A surface that mixes charged and oily groups poses a particular chemical problem. Carboxylates are costly to strip of water unless they find polar partners, while nonpolar side chains reward burial only when the shapes fit. The site considered here, on a bacterial DUF7768 domain-containing protein, has both kinds: an acidic stretch runs from a loop into a helix, beside a group of largely nonpolar residues. The binder is a nanobody.

Target sequence: MNITKTNETNIEQKKSEEKKIVFICSPFAGDIEGNTERARRYGRFAVTKNAIPIIPHLMYPQFLCEDEPEERKLGLAMGLVLLSKCQELWVFGGKVTSGMAVEIDKAKSVNMPIRYFDTHCKPVGGMR

Starting nanobody: EVQLVESGGGLVQAGESLRLSCAASGSISSAVVVGWYRQPPGKQREGVAAITLLQFISYAESVKGRFAISKANAKNTVYLQMNSLRPEDTAVYYCKVRLGLKLYWGQGTQVTVSS

Predicted starting complex, target first:
Amino acid sequence: MNITKTNETNIEQKKSEEKKIVFICSPFAGDIEGNTERARRYGRFAVTKNAIPIIPHLMYPQFLCEDEPEERKLGLAMGLVLLSKCQELWVFGGKVTSGMAVEIDKAKSVNMPIRYFDTHCKPVGGMR
Amino acid sequence: EVQLVESGGGLVQAGESLRLSCAASGSISSAVVVGWYRQPPGKQREGVAAITLLQFISYAESVKGRFAISKANAKNTVYLQMNSLRPEDTAVYYCKVRLGLKLYWGQGTQVTVSS
Repeated sequence: MNITKTNETNIEQKKSEEKKIVFICSPFAGDIEGNTERARRYGRFAVTKNAIPIIPHLMYPQFLCEDEPEERKLGLAMGLVLLSKCQELWVFGGKVTSGMAVEIDKAKSVNMPIRYFDTHCKPVGGMR
Repeated sequence: EVQLVESGGGLVQAGESLRLSCAASGSISSAVVVGWYRQPPGKQREGVAAITLLQFISYAESVKGRFAISKANAKNTVYLQMNSLRPEDTAVYYCKVRLGLKLYWGQGTQVTVSS
């Protein structure tokens, strides 16, 4: 009885600890309102897949100015730190902006799994 | 909702100075960026000066060394000190404030520099 209860508790804790932390890679600049709404949908999609989404471009623009080169550089650097703590990179949409390219290149450099989706969260073949 | 009201414009001679003020109806201490834009006669609106929350300051090349932007958070006011004014500085000057993702514009103040 105690061994079985301990194993079940360890399995439940292990399942919770094995939730993937995923970095949401999608556009922000340009159509800010549309891109922000799409990023929210991507975050919800990740939640429905039992993942923990990290979406810096829903957070940093609240207090960083994208048009200021030093603040864009800071936001990208902080985003790369957060990316290094994620298990996977999830790329949404077909268009890759300059900021997204940096994130994709970083993920490739550390052999992080990368998954590609369209704007409707449907898996696609990726960007080989 | 924040309202912005510019003041301090007017008619001056080339070489003189003006100080523009932009009074905000609410707090701008957390504004991501505050700045000044201008629209010369018959031209598109162009950026003049900006200061970010992290205190990075930028100027249009044409005004560097002559104009200075500042922000007084306690007064909810943005300033533009304009020195050594030239006829090409003639424009309607607009204040801009960004709070989060929302942009707010003033109605503008006319600056006319005669030679």

Every structure described here, and every rise or fall in binding, is a computed estimate and not a measurement. Residues are numbered sequentially along each chain, without an antibody numbering scheme.

In the starting model, the binder's CDR1 residues V32 and V33 rest on the target's C65, with V32 also reaching F63 and L64. In CDR2, T52, L54 and F56 gather around the target's E71. In CDR3, R98 hydrogen-bonds to the backbone of the target's P61 and L64, and L101 lies against P61. Each variant makes one substitution in the baseline, the best design up to that point.

T52R replaces a CDR2 threonine that touches the target's E68 and E71 and hydrogen-bonds to the latter. The predicted effect is unfavorable for binding. The arginine forms salt bridges with both glutamates, while the binder's K96 pairs with the target's D67 and E68, and L101 reaches T36. However, the binder's L54 loses E71, and F56 loses E68 and E70. The new ion pairs apparently do not repay the disturbed CDR2 packing.

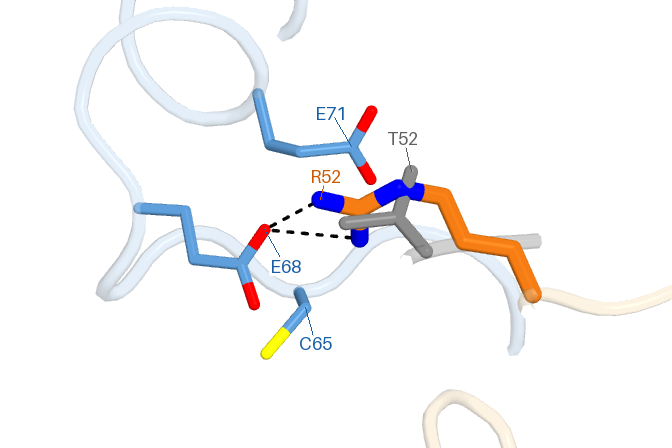
T52R near the target's C65, E68 and E71, with the old side chain in gray, the new one in orange and target residues in blue. Here and below, any dashes link polar atoms that lie close in one sampled model; the discussion ignores those that don't recur across predictions.

T52K puts lysine in place of the same threonine and its hydrogen bond to E71. Modelled with the target, this variant appears to be a much weaker binder. No reliable bound arrangement emerges, so contacts cannot explain the result, but opposite charge alone is evidently insufficient here.

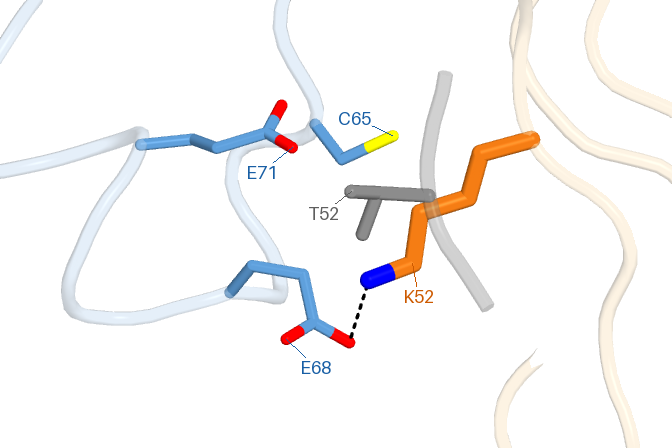
T52K with the target's C65, E68 and E71.

L54F exchanges the CDR2 leucine that lies against the target's E71 for an aromatic ring. The predicted consequence is weakened binding. The nanobody's placement becomes uncertain, and one possibility is that a rigid ring fits poorly where the more flexible leucine sits.

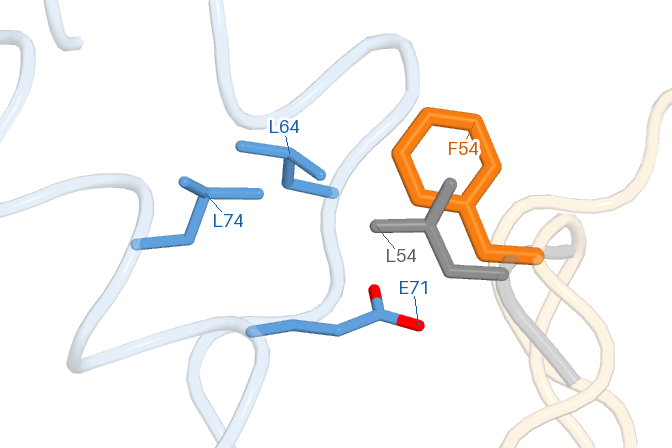
L54F beside the target's L64, E71 and L74.

G100Y adds a large side chain to a CDR3 glycine that only grazes the target's P61 and Q62. Computed affinity for the target worsens. The tyrosine does settle against Q62, so an added contact need not be a net gain. Glycine permits backbone angles that other residues resist, and the loop may rely on that freedom.

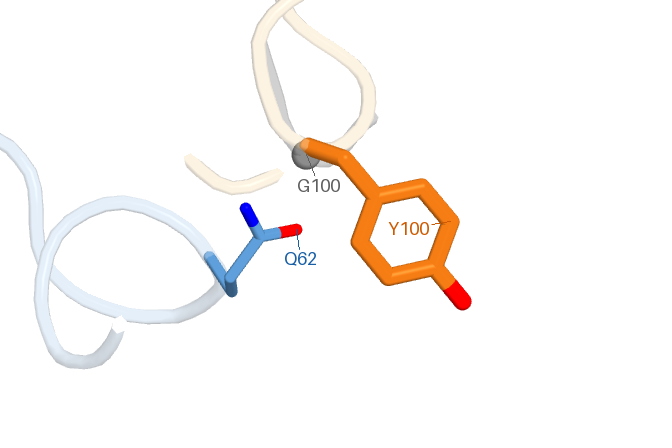
G100Y next to the target's Q62.

L53A trims a CDR2 leucine that has only marginal contact with the target's F63 and E71. The model returns a gain in affinity, and this variant becomes the baseline. The alanine merely brushes E71, so no new interaction accounts for the gain. Removing bulk that does little at the interface may let the loop sit more comfortably.

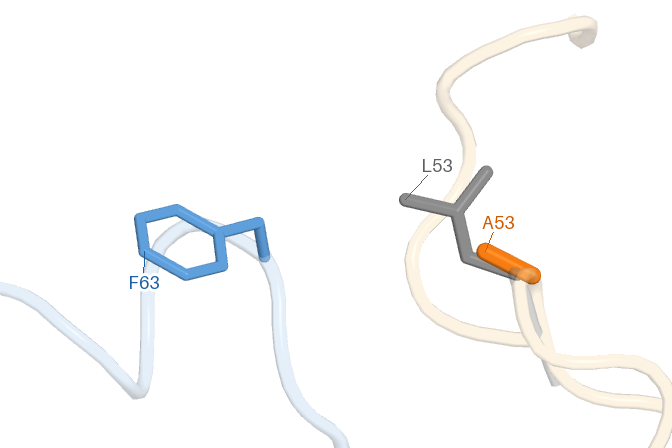
L53A near the target's F63.

L54T, made with A53 now in place, substitutes a small polar residue for the leucine against the target's E71. The binder is predicted to hold the target far less firmly, and no dependable complex is found. Threonine offers a hydroxyl to the glutamate, but it probably lacks the reach and nonpolar surface that leucine supplies.

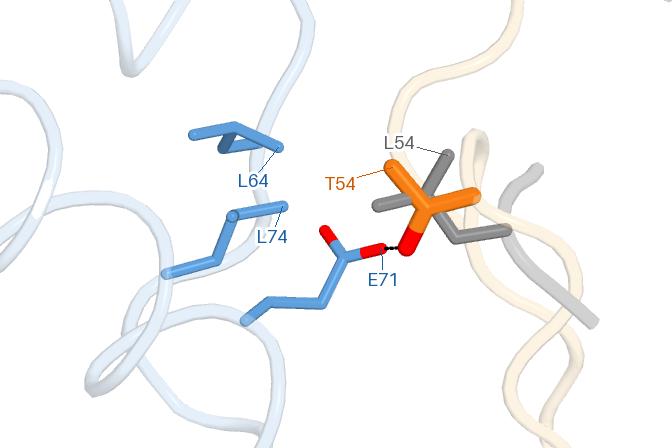
L54T among the target's L64, E71 and L74.

T52Y replaces the threonine, which in this baseline touches the target's C65, E68 and E71 and still hydrogen-bonds to E71. The computed effect is favorable for binding, and Y52 joins A53 in the baseline. The tyrosine lies against C65 and E68 and gives up the threonine's contacts with E71. That glutamate gains a hydrogen bond from the backbone of the binder's A53, while L54 now reaches the target's L64. A broad ring seems to suit the target's loop, with the binder's main chain taking over the polar task.

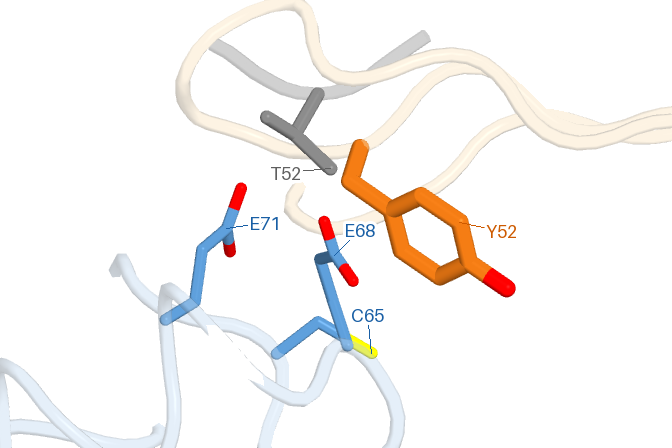
T52Y with the target's C65, E68 and E71.

L101P alters the CDR3 leucine that now contacts the target's F28 and P61. In the modelled complex, the variant looks like a far weaker binder, with no well-defined position on the target. Proline shortens the side chain, restricts the backbone and removes an amide hydrogen, any of which could be responsible.

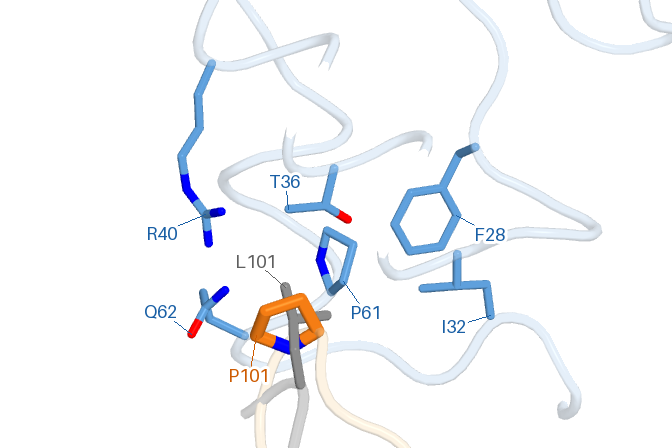
L101P facing the target's F28, I32, T36, R40, P61 and Q62.

G100V places a compact branched residue at the glycine that skims the target's P61 and Q62. The expected consequence is greatly weakened binding, and the model cannot settle on a complex. Valine is smaller than tyrosine yet fares worse, which suggests that branching next to the backbone matters more here than size.

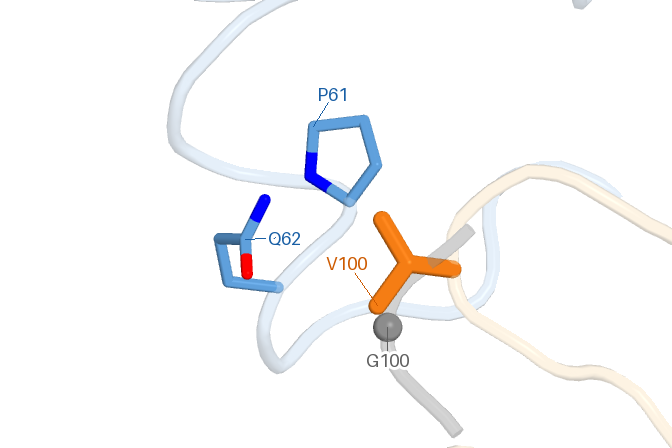
G100V beside the target's P61 and Q62.

G100L tries leucine, which branches one carbon farther out, at the same lightly engaged glycine. Predicted affinity declines, though less steeply than with valine. The leucine meets the target's Q62, as does the binder's V32. All three replacements fall short of glycine, consistent with a loop that values backbone freedom above extra contact.

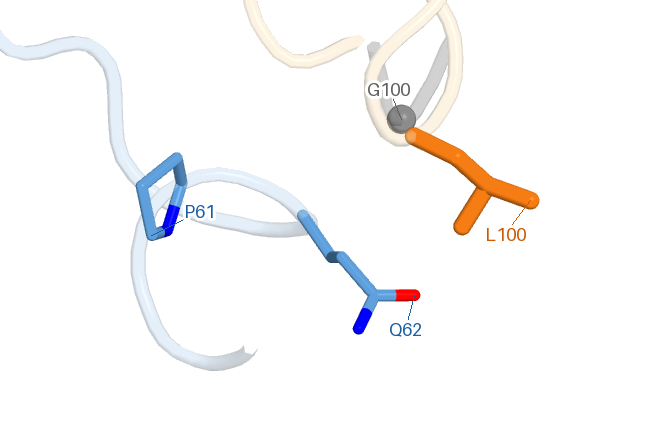
G100L beside the target's P61 and Q62.

L101S removes the hydrocarbon that lies against the target's F28 and P61 and leaves a short polar group. The calculation gives a large loss in affinity and no trustworthy bound structure. Serine lacks proline's backbone restrictions, so the simplest reading of both results is that this position needs nonpolar bulk.

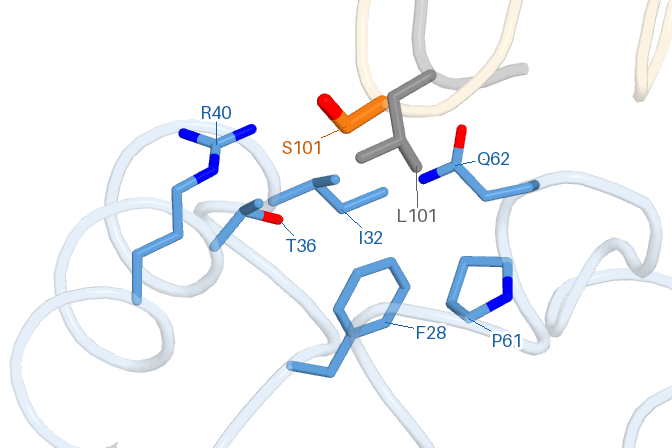
L101S facing the target's F28, I32, T36, R40, P61 and Q62.

Y52L swaps the ring resting on the target's C65 and E68 for an aliphatic side chain. The binder is expected to grip the target much less firmly, and its placement is unresolved. Hydrophobicity alone seems inadequate at this position. Tyrosine's flat face, its hydroxyl or both may matter.

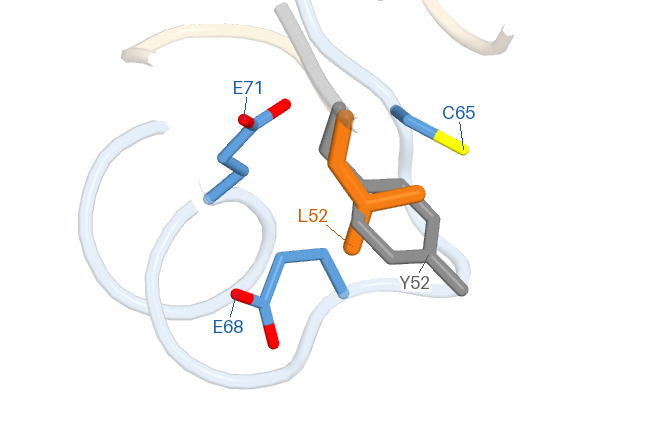
The Y52L variant laid onto the earlier design's pose, with the target's C65, E68 and E71.

L54T returns in the Y52 baseline, where the leucine contacts both L64 and E71 of the target and hydrogen-bonds to E71 through its backbone. The predicted effect is strongly unfavorable for binding, again without a credible complex. Threonine could in principle keep a backbone hydrogen bond, so the loss points to the leucine side chain itself.

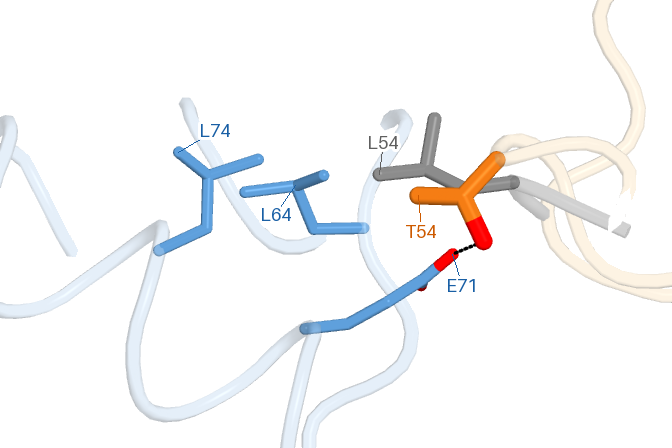
L54T in the Y52 baseline, with the target's L64, E71 and L74.

L54I changes only the branching of that side chain next to the target's L64 and E71. Modelled against the target, the variant appears to bind far more weakly, and no consistent arrangement is found. Since isoleucine matches leucine in size and oiliness, shape is the likely issue. Like threonine, it branches beside the backbone, and both cost more than phenylalanine did in the starting design.

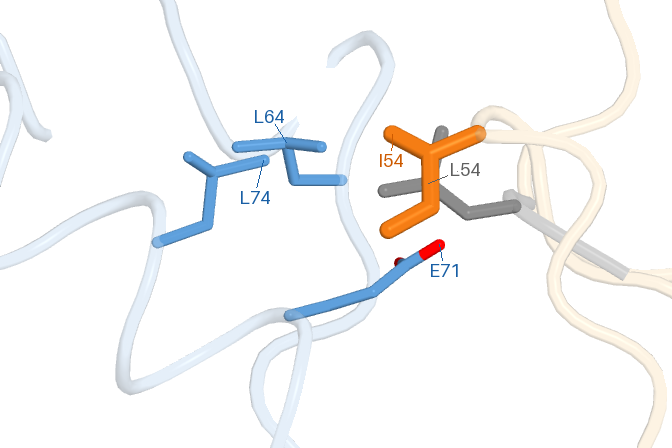
L54I among the target's L64, E71 and L74.

A53F puts a large ring on the CDR2 residue whose backbone hydrogen-bonds to the target's E71. The computed consequence is sharply weakened binding, with the nanobody's position left in doubt. Together with the gain from L53A, this suggests that bulk here hinders the loop's close approach to the target.

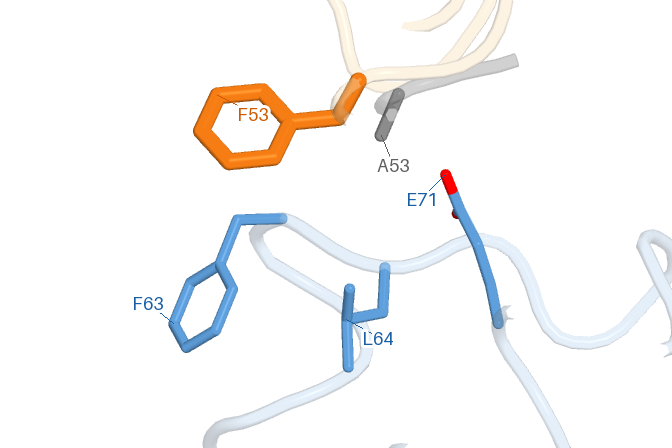
A53F near the target's F63, L64 and E71.

L101F gives an aromatic ring to the CDR3 position that touches the target's F28 and P61. Predicted affinity improves, and F101 is carried into the baseline. The ring keeps both contacts and extends to the target's I32, T36, L58 and Q62. Elsewhere, the binder's V32 gains Q62 and Y52 gains D67. Phenylalanine appears to fill a largely nonpolar pocket that leucine only partly occupies, which also fits the losses with proline and serine.

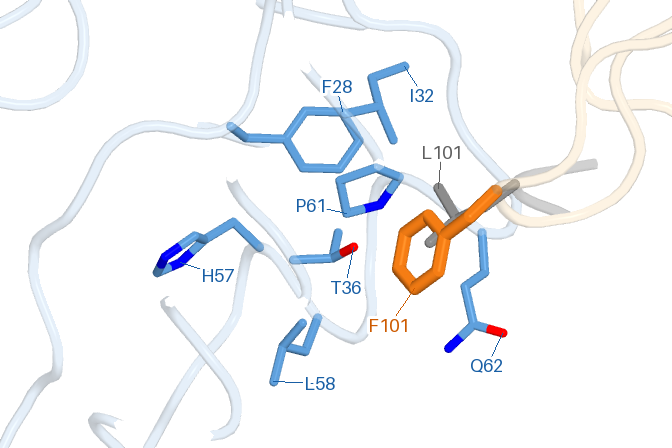
L101F among the target's F28, I32, T36, H57, L58, P61 and Q62.

R98K keeps the positive charge of a CDR3 arginine that now hydrogen-bonds to the backbone of the target's P61 and forms a salt bridge with E66. The model indicates a large loss in affinity. The lysine makes no lasting contact with the target, and the damage spreads: the binder's V32 loses L64, Y52 loses D67 and F101 loses I32. Arginine's longer, planar side chain can donate hydrogen bonds in several directions, and by holding two partners at once it probably steadies the whole interface.

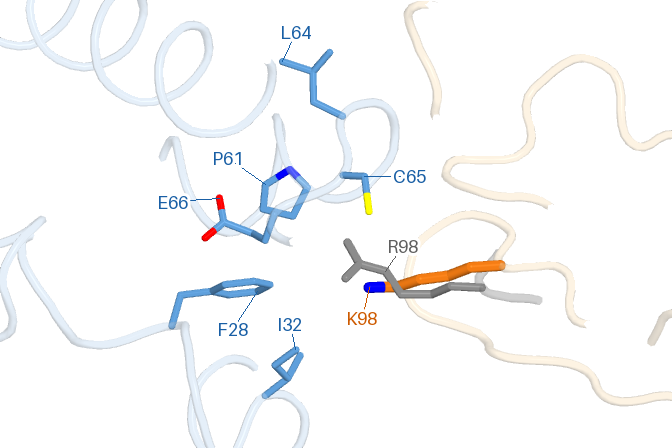
R98K with the target's F28, I32, P61, L64, C65 and E66.

Y52R introduces a positive charge in place of the ring that now spans the target's C65, D67 and E68. The binder is predicted to hold the target far less firmly, and no convincing complex emerges. As with the earlier arginine and lysine variants, nearby acids do not make this a good place for a cation, perhaps because they are already well solvated.

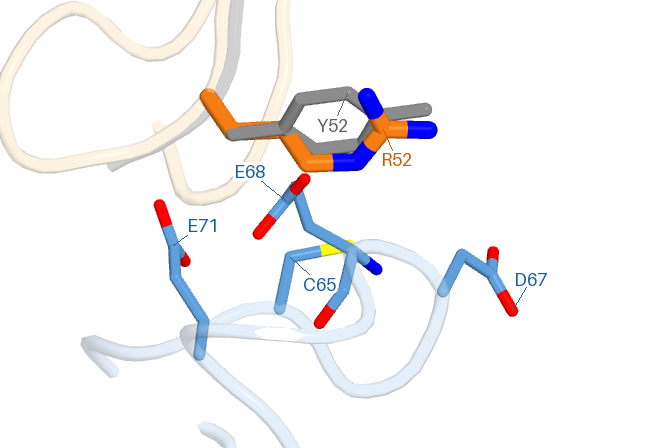
The Y52R variant laid onto the earlier design's pose, with the target's C65, D67, E68 and E71.

The best design overall carries T52Y, L53A and L101F. It is predicted to bind far better than the starting nanobody, and its interface is modelled with confidence.

Final nanobody: EVQLVESGGGLVQAGESLRLSCAASGSISSAVVVGWYRQPPGKQREGVAAIYALQFISYAESVKGRFAISKANAKNTVYLQMNSLRPEDTAVYYCKVRLGFKLYWGQGTQVTVSS

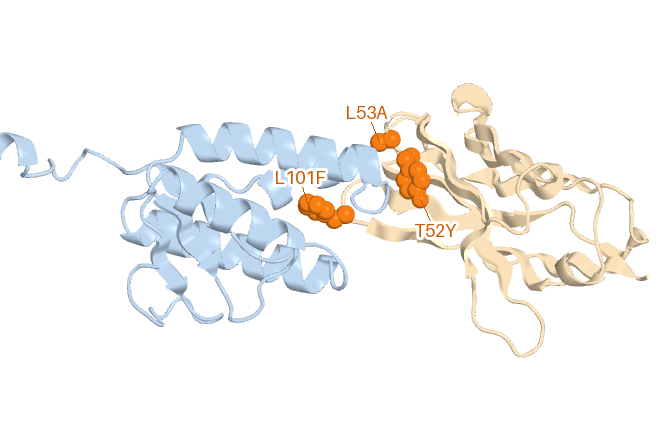
The whole final complex, with the target in pale blue, the binder in pale orange and the side chains that differ from the start as orange spheres.

For this target, the predictions favor close shape matching supported by a few well-placed polar bonds. In CDR3, they favor phenylalanine at 101 to fill the pocket around the target's F28, I32, L58 and P61, arginine at 98 to link the P61 backbone with E66, and glycine at 100. In CDR2, they favor tyrosine at 52 across the target's C65, D67 and E68, a small residue at 53, and leucine at 54 against L64, with the backbone of 53 and 54 hydrogen-bonding to E71. The binder's V32 and V33 on the target's C65, and F56 against E68, E70 and E71, complete the modelled interface, although no substitution tests them.

The predictions disfavor a positive charge or leucine at 52, bulk at 53, a ring or branching beside the backbone at 54, added side chains at 100, and serine or proline at 101. Even the conservative exchanges of leucine for isoleucine at 54 and arginine for lysine at 98 are expected to be costly.